The target was the head decoration protein.

Target sequence: MALFHTKVGLRGFHFEDFHLTFTLAAGIVAADAGKAVSLDTSAPNKVKLAGDGDTIVGRLATVEDRKVEGQLVGAVALKFANTLPIKAGQVVAVGDTVVGAGGGEVKKATAADPSKNFVGEIIGSEAVVVLI

Starting minibinder sequence: SAEREFAMRLWPLRREFNRENGLDDEESRRQFPVVFEYFMSGGNYEAVRKRFKSEEDFEGFKEFMEAFMEFMEQQ

Modelled complex:
């Protein structure tokens, strides 16, 4: 009785997300928020929507067109526990590691991956991916 | 890695605790990295203090962690 009441009364807390700002590859739009990104080796500090087989480095949070600088930038979560879209036709299960499947969607990795992420939950066509 | 294995063991415990306390699933998932950082620091609240803008948020986190650690001990 008392433990249930106490647990229901726990205070919420807010914390600073584990985000950094990156230059975004051309063609990324606001609707791409929530997709997986990988490093874009064409420039320093740049990411692209994760391509097929790419190691996932983060989850895209925001997209900002800095018209004055002519740059596309966005906040990227580098540590997260959140959804990523599973590529249609791919089978992903709890405990799997995922890699990019093109266009910022994900698929099950068939080999060890440097990100060492894992799937904590499947929700419809999305995987809750934990990257810590 | 040892860290990944620990996170994989911690994840379902945190999720179960959150659900027992009626916490929002999305918010609970989002909070996991700071919970994990706390454990990786060896239970050092000062190591994660920078993640909180206010004393109220930091105190809420400490209350949460004390309750969560008690939950884990009972499992």
């Amino acid at each position: 009785m008392a433990l249930f009441h106490t647990k229901v009364g726990l205070r919420g807390f807010h914390f600073e997300d584990f985000h950094l700002t990156f230059t975004l590859a051309a063609g990324i739009v606001a609707a791409d928020a929530g997709k997986a990104v990988s490093l874009d080796t064409s420039a320093p500090n740049k990411v692209k929507l994760a391509g097929d087989g790419d190691t996932i480095v983060g989850r895209l949070a925001t997209v900002e067109d800095r018209k004055v600088e002519g740059q596309l930038v966005g906040a990227v979560a580098l540590k997260f526990a959140n959804t990523l879209p599973i590529k249609a036709g791919q089978v992903v299960a709890v405990g799997d590691t995922v890699v990019g499947a093109g266009g910022g969607e994900v698929k099950k990795a068939t080999a060890a991956d440097p990100s060492k992420n894992f799937v904590g939950e499947i929700i419809g066509s999305e995987a809750v991916v934990v990257l810590i | 890695s040892a860290e990944r294995e620990f996170a994989m063991r911690l994840w379902p415990l945190r999720r179960e605790f959150n659900r027992e306390n009626g916490l929002d699933d999305e918010e609970s998932r989002r909070q996991f990295p700071v919970v994990f950082e706390y454990f990786m620091s060896g239970g050092n609240y000062e190591a994660v203090r920078k993640r909180f803008k206010s004393e109220e948020d930091f105190e809420g986190f400490k209350e949460f962690m004390e309750a969560f650690m008690e939950f884990m001990e009972q499992q």

All structures and binding effects described here were computed, not measured, so they remain predictions, however plausible.

The first variant combined Met8Leu and Lys53Arg. Met8, in the binder's helix 1, lay against target Phe118, while Lys53, in a loop, formed a salt bridge with target Glu16. The predicted effect was strongly negative. Leu8 still met Phe118, and Arg53 touched target His14 and Glu16, but the salt bridge was gone. Even conservative changes can disturb a fit that depends on side-chain shape.

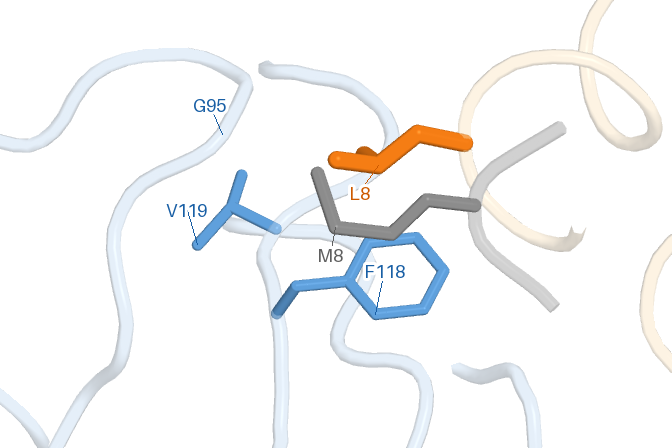
Met8Leu near target Gly95, Phe118 and Val119, with the old side chain gray, the new one orange and target residues blue. These views use one predicted model apiece and draw its polar contacts as dashes; only those that persist from model to model count as bonds in the text.

Trp11Tyr and Phe64Tyr were then made in the starting design. Trp11, in helix 1, covered target Ala81, Phe118, Gly120, Val128 and Val130 and hydrogen-bonded to the Gly120 backbone; Phe64, in helix 4, touched target Phe13. This variant was predicted to bind better and became the current lead. Tyr11 kept much of the hydrophobic contact and hydrogen-bonded to target Glu121, binder Phe32 reached Ala81, and Tyr64 stayed against Phe13. Tyrosine probably suited a greasy patch with an acidic edge, though either change could have contributed.

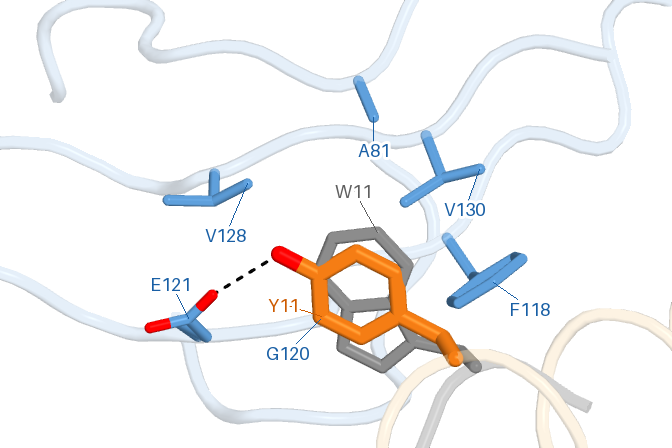
Trp11Tyr among target Ala81, Phe118, Gly120, Glu121, Val128 and Val130.

Next came Ala7Arg and Phe61Leu. Ala7, in helix 1, nestled against target Phe118 and Ile132, and Phe61, in helix 4, met target Phe13. A large loss was predicted, and the binder could not be placed reliably. Arginine may have been too bulky and polar for its site, and leucine a poor substitute for an aromatic ring.

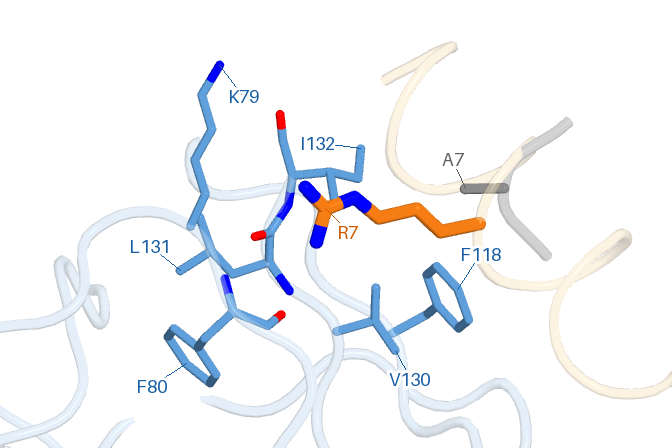
Ala7Arg, overlaid on the earlier pose, near target Phe118, Val130 and Ile132.

Tyr11Glu and Phe61His altered the rings facing target Phe118 and Phe13, respectively. The variant was predicted to bind far worse, with no trustworthy pose. Both changes made hydrophobic contacts more polar, and Glu11 would probably also have repelled target Glu121.

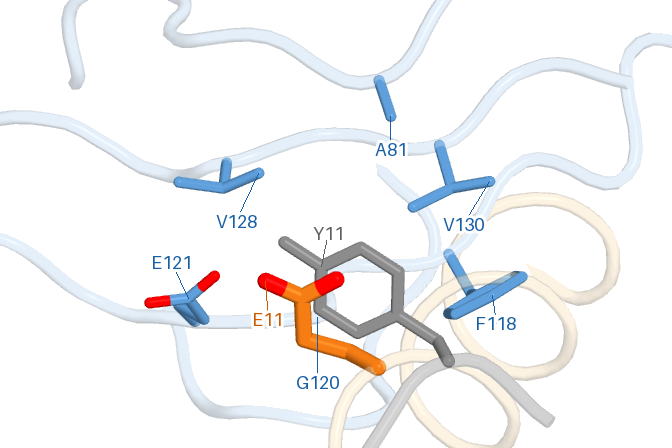
Tyr11Glu, overlaid on the earlier pose, near target Phe118, Glu121 and Val130.

Arg19Gln replaced a helix 1 residue salt-bridged to target Glu121, and Pro33Asp replaced a helix 2 residue touching target Phe18, Lys79 and Phe80. Together they gave a predicted gain, and this variant became the current lead. Gln19 made no lasting contact, and Asp33 met target Phe15. Binder Glu26 gained a hydrogen bond to target Asn82 and binder Arg29 reached target Ile123, while contacts with Phe18 were lost. Removing the proline may have let helix 2 settle differently, but the two changes were not tested separately.

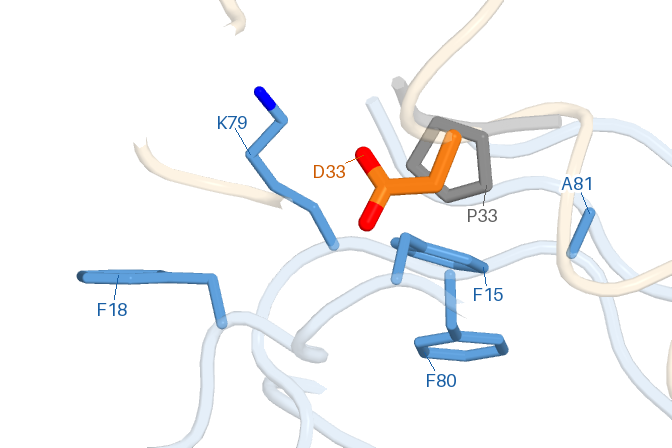
Pro33Asp near target Phe15, Phe18, Lys79 and Phe80.

Leu23Val was paired with Arg51His. Leu23, in a loop, only grazed target Leu10; Arg51, in helix 3, touched target Phe15 and hydrogen-bonded to the backbone of target Glu16. The pair was predicted to be strongly deleterious. Val23 had no consistent contact, and His51 kept the Phe15 contact and the bond between backbones but lost the additional hydrogen bond. Binder Asp24 also came close to target Glu121, a possible source of repulsion.

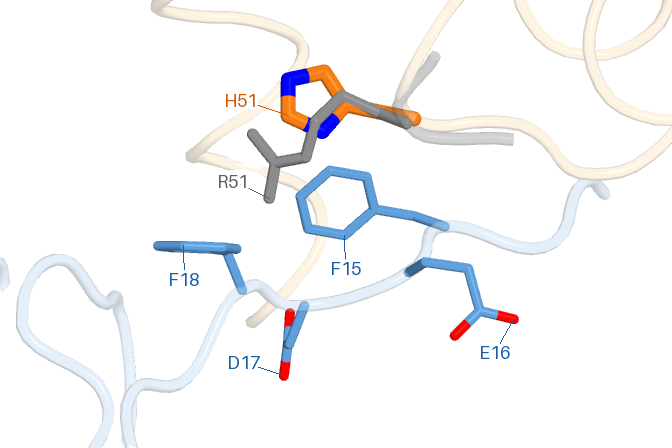
Arg51His beside target Phe15, Glu16, Asp17 and Phe18.

Arg14Asn in helix 1 and Ser28Gly in helix 2 changed residues with no regular target contact. The predicted effect was negative. Neither new residue engaged the target, and contacts elsewhere shifted, with binder Gln31 losing its hydrogen bond to target Phe13. The cause was probably indirect, since asparagine and glycine both tend to destabilize helices.

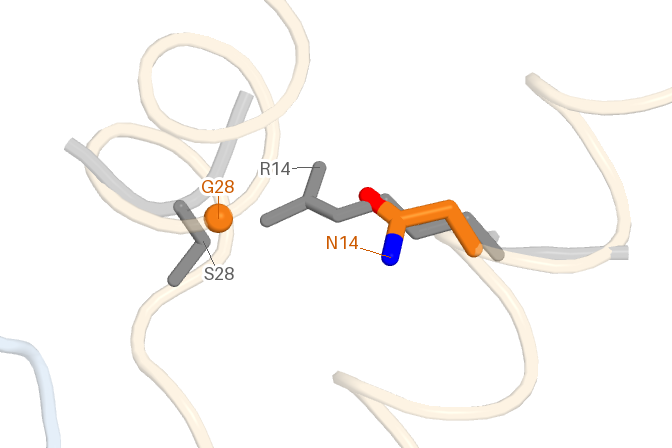
Arg14Asn and Ser28Gly, with no target residue close enough to be drawn.

Arg51His was tried again with Lys53Pro, changing the residues that lay along target Phe15 and Glu16. This variant was predicted to bind worse. Pro53 touched target His14 instead of Glu16, His51 again lacked the additional hydrogen bond, and binder Asp24 again approached target Glu121. Removing both positive charges beside the acidic Glu16 may have been costly.

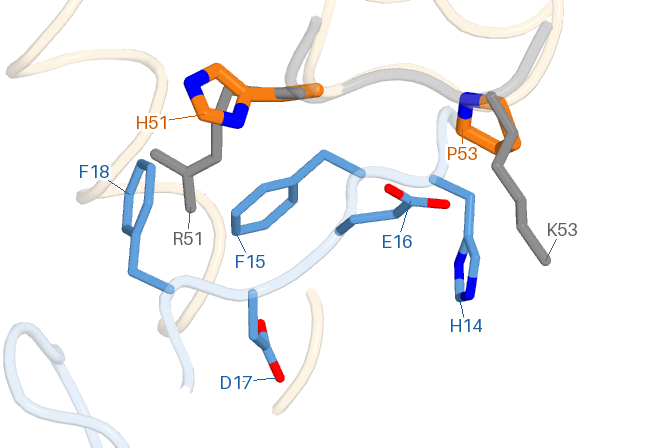
Arg51His and Lys53Pro near target His14, Phe15, Glu16 and Asp17.

Another variant joined Lys53Pro, opposite target Glu16, to Gln31Leu. Gln31, in helix 2, touched target Phe13 and Phe15 and hydrogen-bonded to the Phe13 backbone. The result was a predicted loss. Leu31 kept both ring contacts but could not form that bond, Pro53 again turned to target His14, and binder Glu26 left target Asn82. Hydrophobic contact alone may not have replaced what glutamine offered.

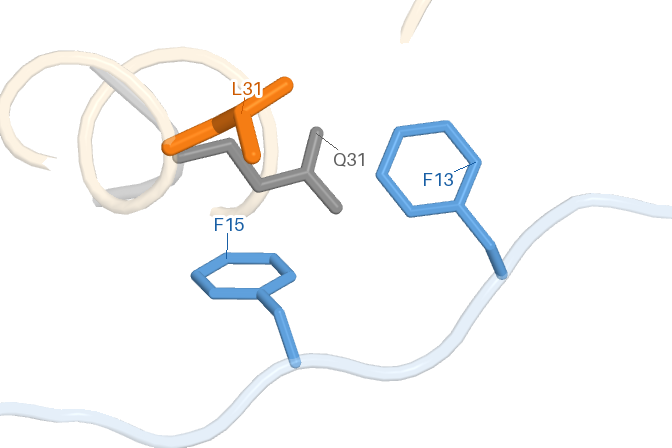
Gln31Leu against target Phe13 and Phe15.

Phe17Glu and Val34Ala followed. Phe17, in helix 1, rested on target Leu10, and Val34, in helix 2, on target Phe13 and Phe15. Binding was predicted to be much worse, and no dependable pose emerged. Adding a charge at one site and trimming the other probably weakened the hydrophobic cradle around this target loop.

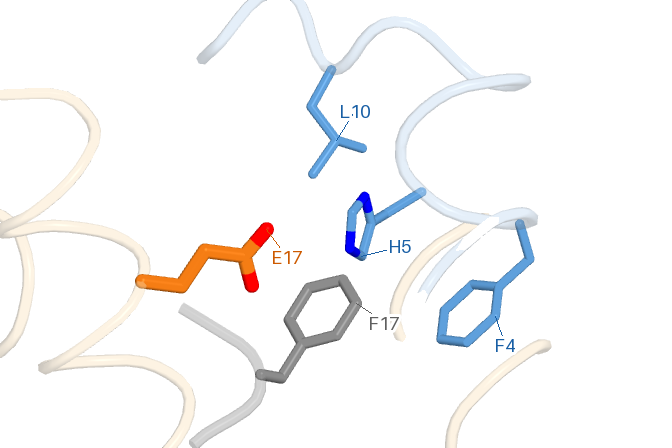
Phe17Glu, overlaid on the earlier pose, near target Phe4, His5 and Leu10.

Tyr11Glu was next combined with Phe36Trp. Tyr11 spanned target Phe118, Gly120, Glu121 and Val130, while Phe36, in helix 2, touched target Ile132. The predicted loss was large. Trp36 still reached Ile132, but Glu11 held no stable contact, the binder shifted, and its Arg4 lost hydrogen bonds to target Thr97 and Asn117. Losing the ring at position 11 seemed the likelier cause.

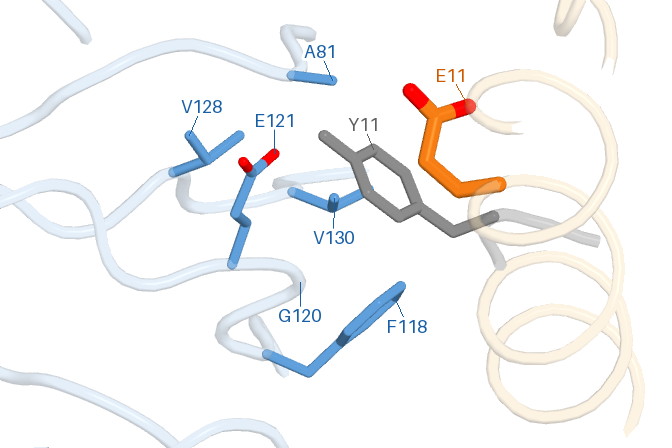
Tyr11Glu near target Phe118, Gly120, Glu121, Val128 and Val130.

Tyr11Met changed that same ring, alongside Ala67Glu in helix 4, where alanine brushed target Val8 and Leu10. The combination was predicted to be highly deleterious, leaving the binder's position uncertain. Methionine lacked tyrosine's flat face and hydroxyl, and glutamate may have fitted poorly beside nonpolar residues.

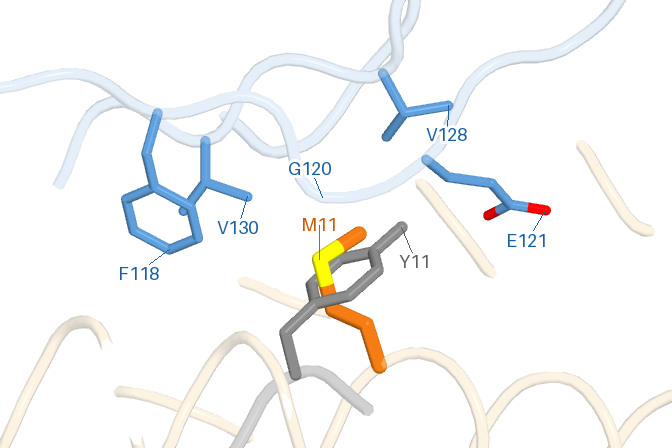
Tyr11Met near target Phe118, Gly120, Glu121 and Val130.

In the variant with Glu20Gln and Gln31Ile, the original Glu20, in helix 1, had skimmed target His5, and Gln31 had engaged target Phe13 and Phe15. It was predicted to bind worse. Gln20 made no persistent contact, and binder Phe17 lost target Leu10. Like leucine, Ile31 touched both rings without the hydrogen bond, again suggesting that the amide mattered.

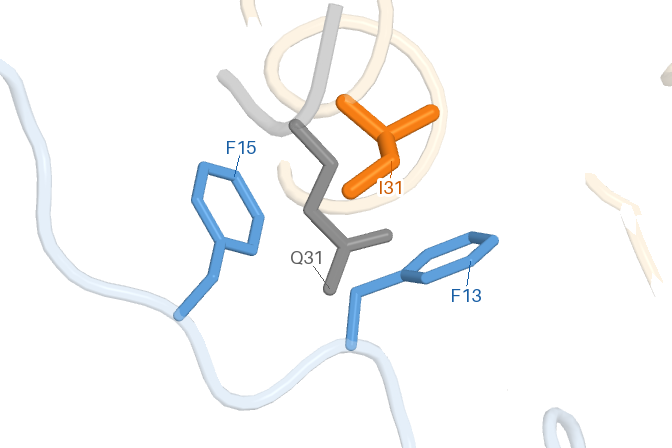
Gln31Ile against target Phe13 and Phe15.

Tyr11Phe and Arg15Leu changed neighbors on helix 1 that held target Glu121 by a hydrogen bond and a salt bridge, respectively. The predicted effect was sharply negative. Phe11 still covered the hydrophobic patch and Leu15 still touched Glu121, but both polar bonds were gone. Surrounding a carboxylate with nonpolar groups probably carried a penalty.

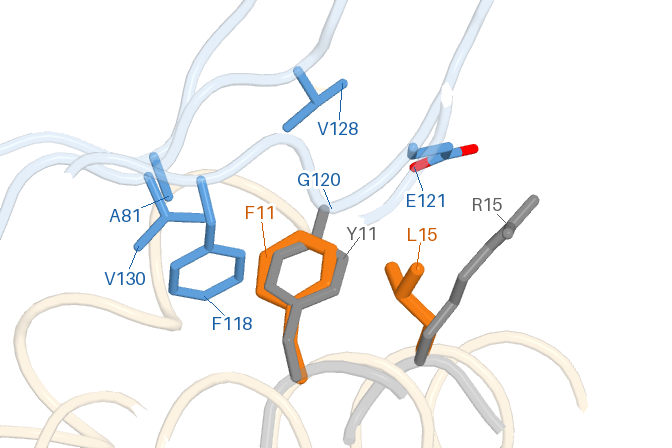
Tyr11Phe and Arg15Leu near target Phe118, Glu121, Val128 and Val130.

Arg4Trp was made with Gln31Tyr. Arg4, in helix 1, hydrogen-bonded to target Thr97 and the backbones of target Lys116 and Asn117, while Gln31 bonded to the target Phe13 backbone. A heavy loss was predicted, with no credible placement of the binder. The bulky rings probably could not reproduce these bonds.

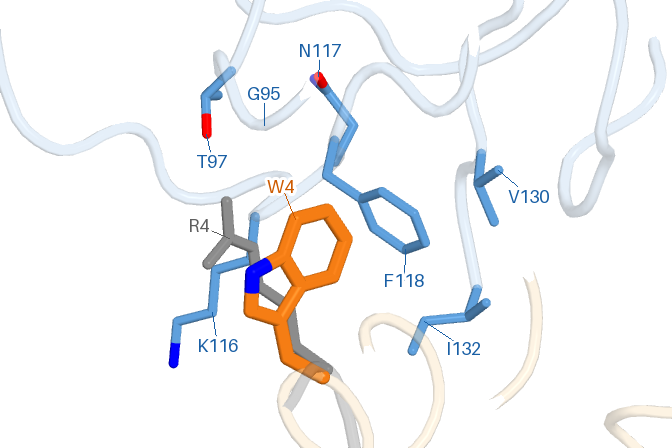
Arg4Trp, overlaid on the earlier pose, near target Thr97, Lys116, Asn117 and Phe118.

Glu26Arg and Glu37Asp both lay in helix 2, where Glu26 hydrogen-bonded to target Asn82 and Glu37 had no steady partner. This variant was predicted to bind far worse. Asp37 gained a salt bridge with target Lys79, but Arg26 lost hold of the target and binder Asp33 left target Phe15. The new bridge apparently did not offset those losses.

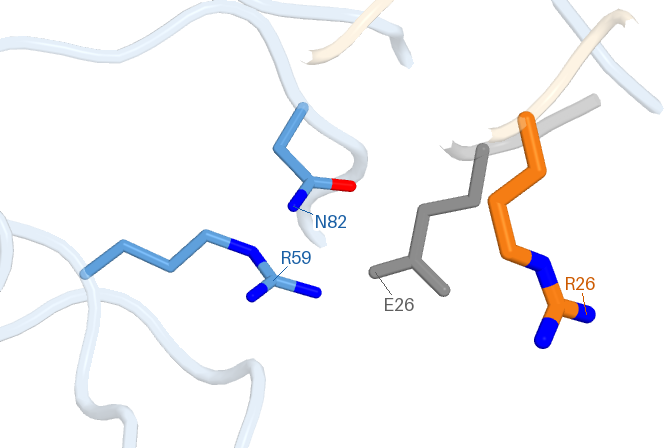
Glu26Arg near target Arg59 and Asn82.

Glu20Gln, at the marginal contact with target His5, was also paired with Arg30Tyr. Arg30, in helix 2, lay against target Phe15 and formed a salt bridge with target Asp17. The pair was predicted to be strongly deleterious. Gln20 again had no lasting contact, Tyr30 only brushed target Phe15, Ala81 and Asn82, and binder Glu26 lost Asn82. The missing salt bridge may have loosened helix 2 from the target.

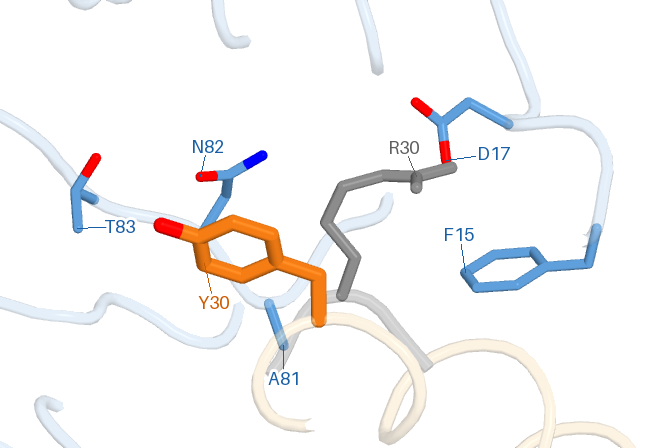
Arg30Tyr near target Phe15, Asp17, Ala81 and Asn82.

The best design overall carried Trp11Tyr, Arg19Gln, Pro33Asp and Phe64Tyr. It had a confidently modelled interface and was predicted to bind better than the starting design.

Final minibinder sequence: SAEREFAMRLYPLRREFNQENGLDDEESRRQFDVVFEYFMSGGNYEAVRKRFKSEEDFEGFKEYMEAFMEFMEQQ

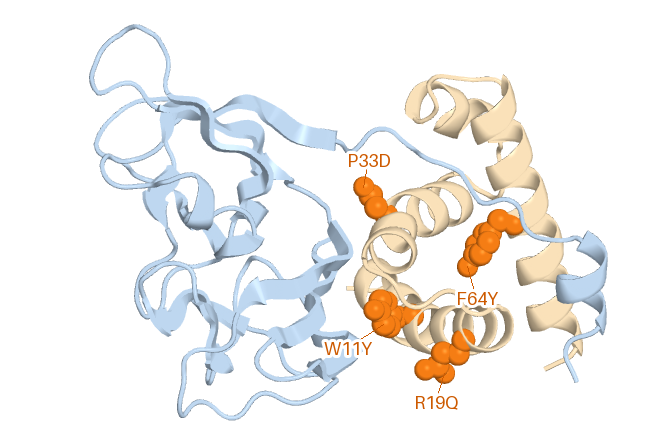
The final complex, with the target pale blue, the binder pale orange and side chains that differ from the start shown as orange spheres.

The predictions favored a binder that covered two hydrophobic regions and satisfied the polar groups around them, although paired changes left each residue's share uncertain. Against the target surface around Phe118, Val130 and Ile132, they favored a small Ala7, a flexible Met8 and aromatic rings at binder positions 11, 32 and 36. Tyr11 and Arg15 supplied polar partners for target Glu121, and Arg4 bonded to target Thr97 and the nearby backbone.

Around target Leu10, Phe13 and Phe15, the predictions favored hydrophobic or aromatic side chains at binder positions 17, 34, 61 and 64, with Gln31 providing a hydrogen bond to the backbone. Binder Arg30, Arg51 and Lys53 complemented target Glu16 and Asp17, and binder Glu26 paired with target Asn82. The predictions disfavored placing charges on the hydrophobic patches, trading hydrogen-bonding side chains for nonpolar or bulky ones, and introducing glycine or asparagine into helices, even away from the interface.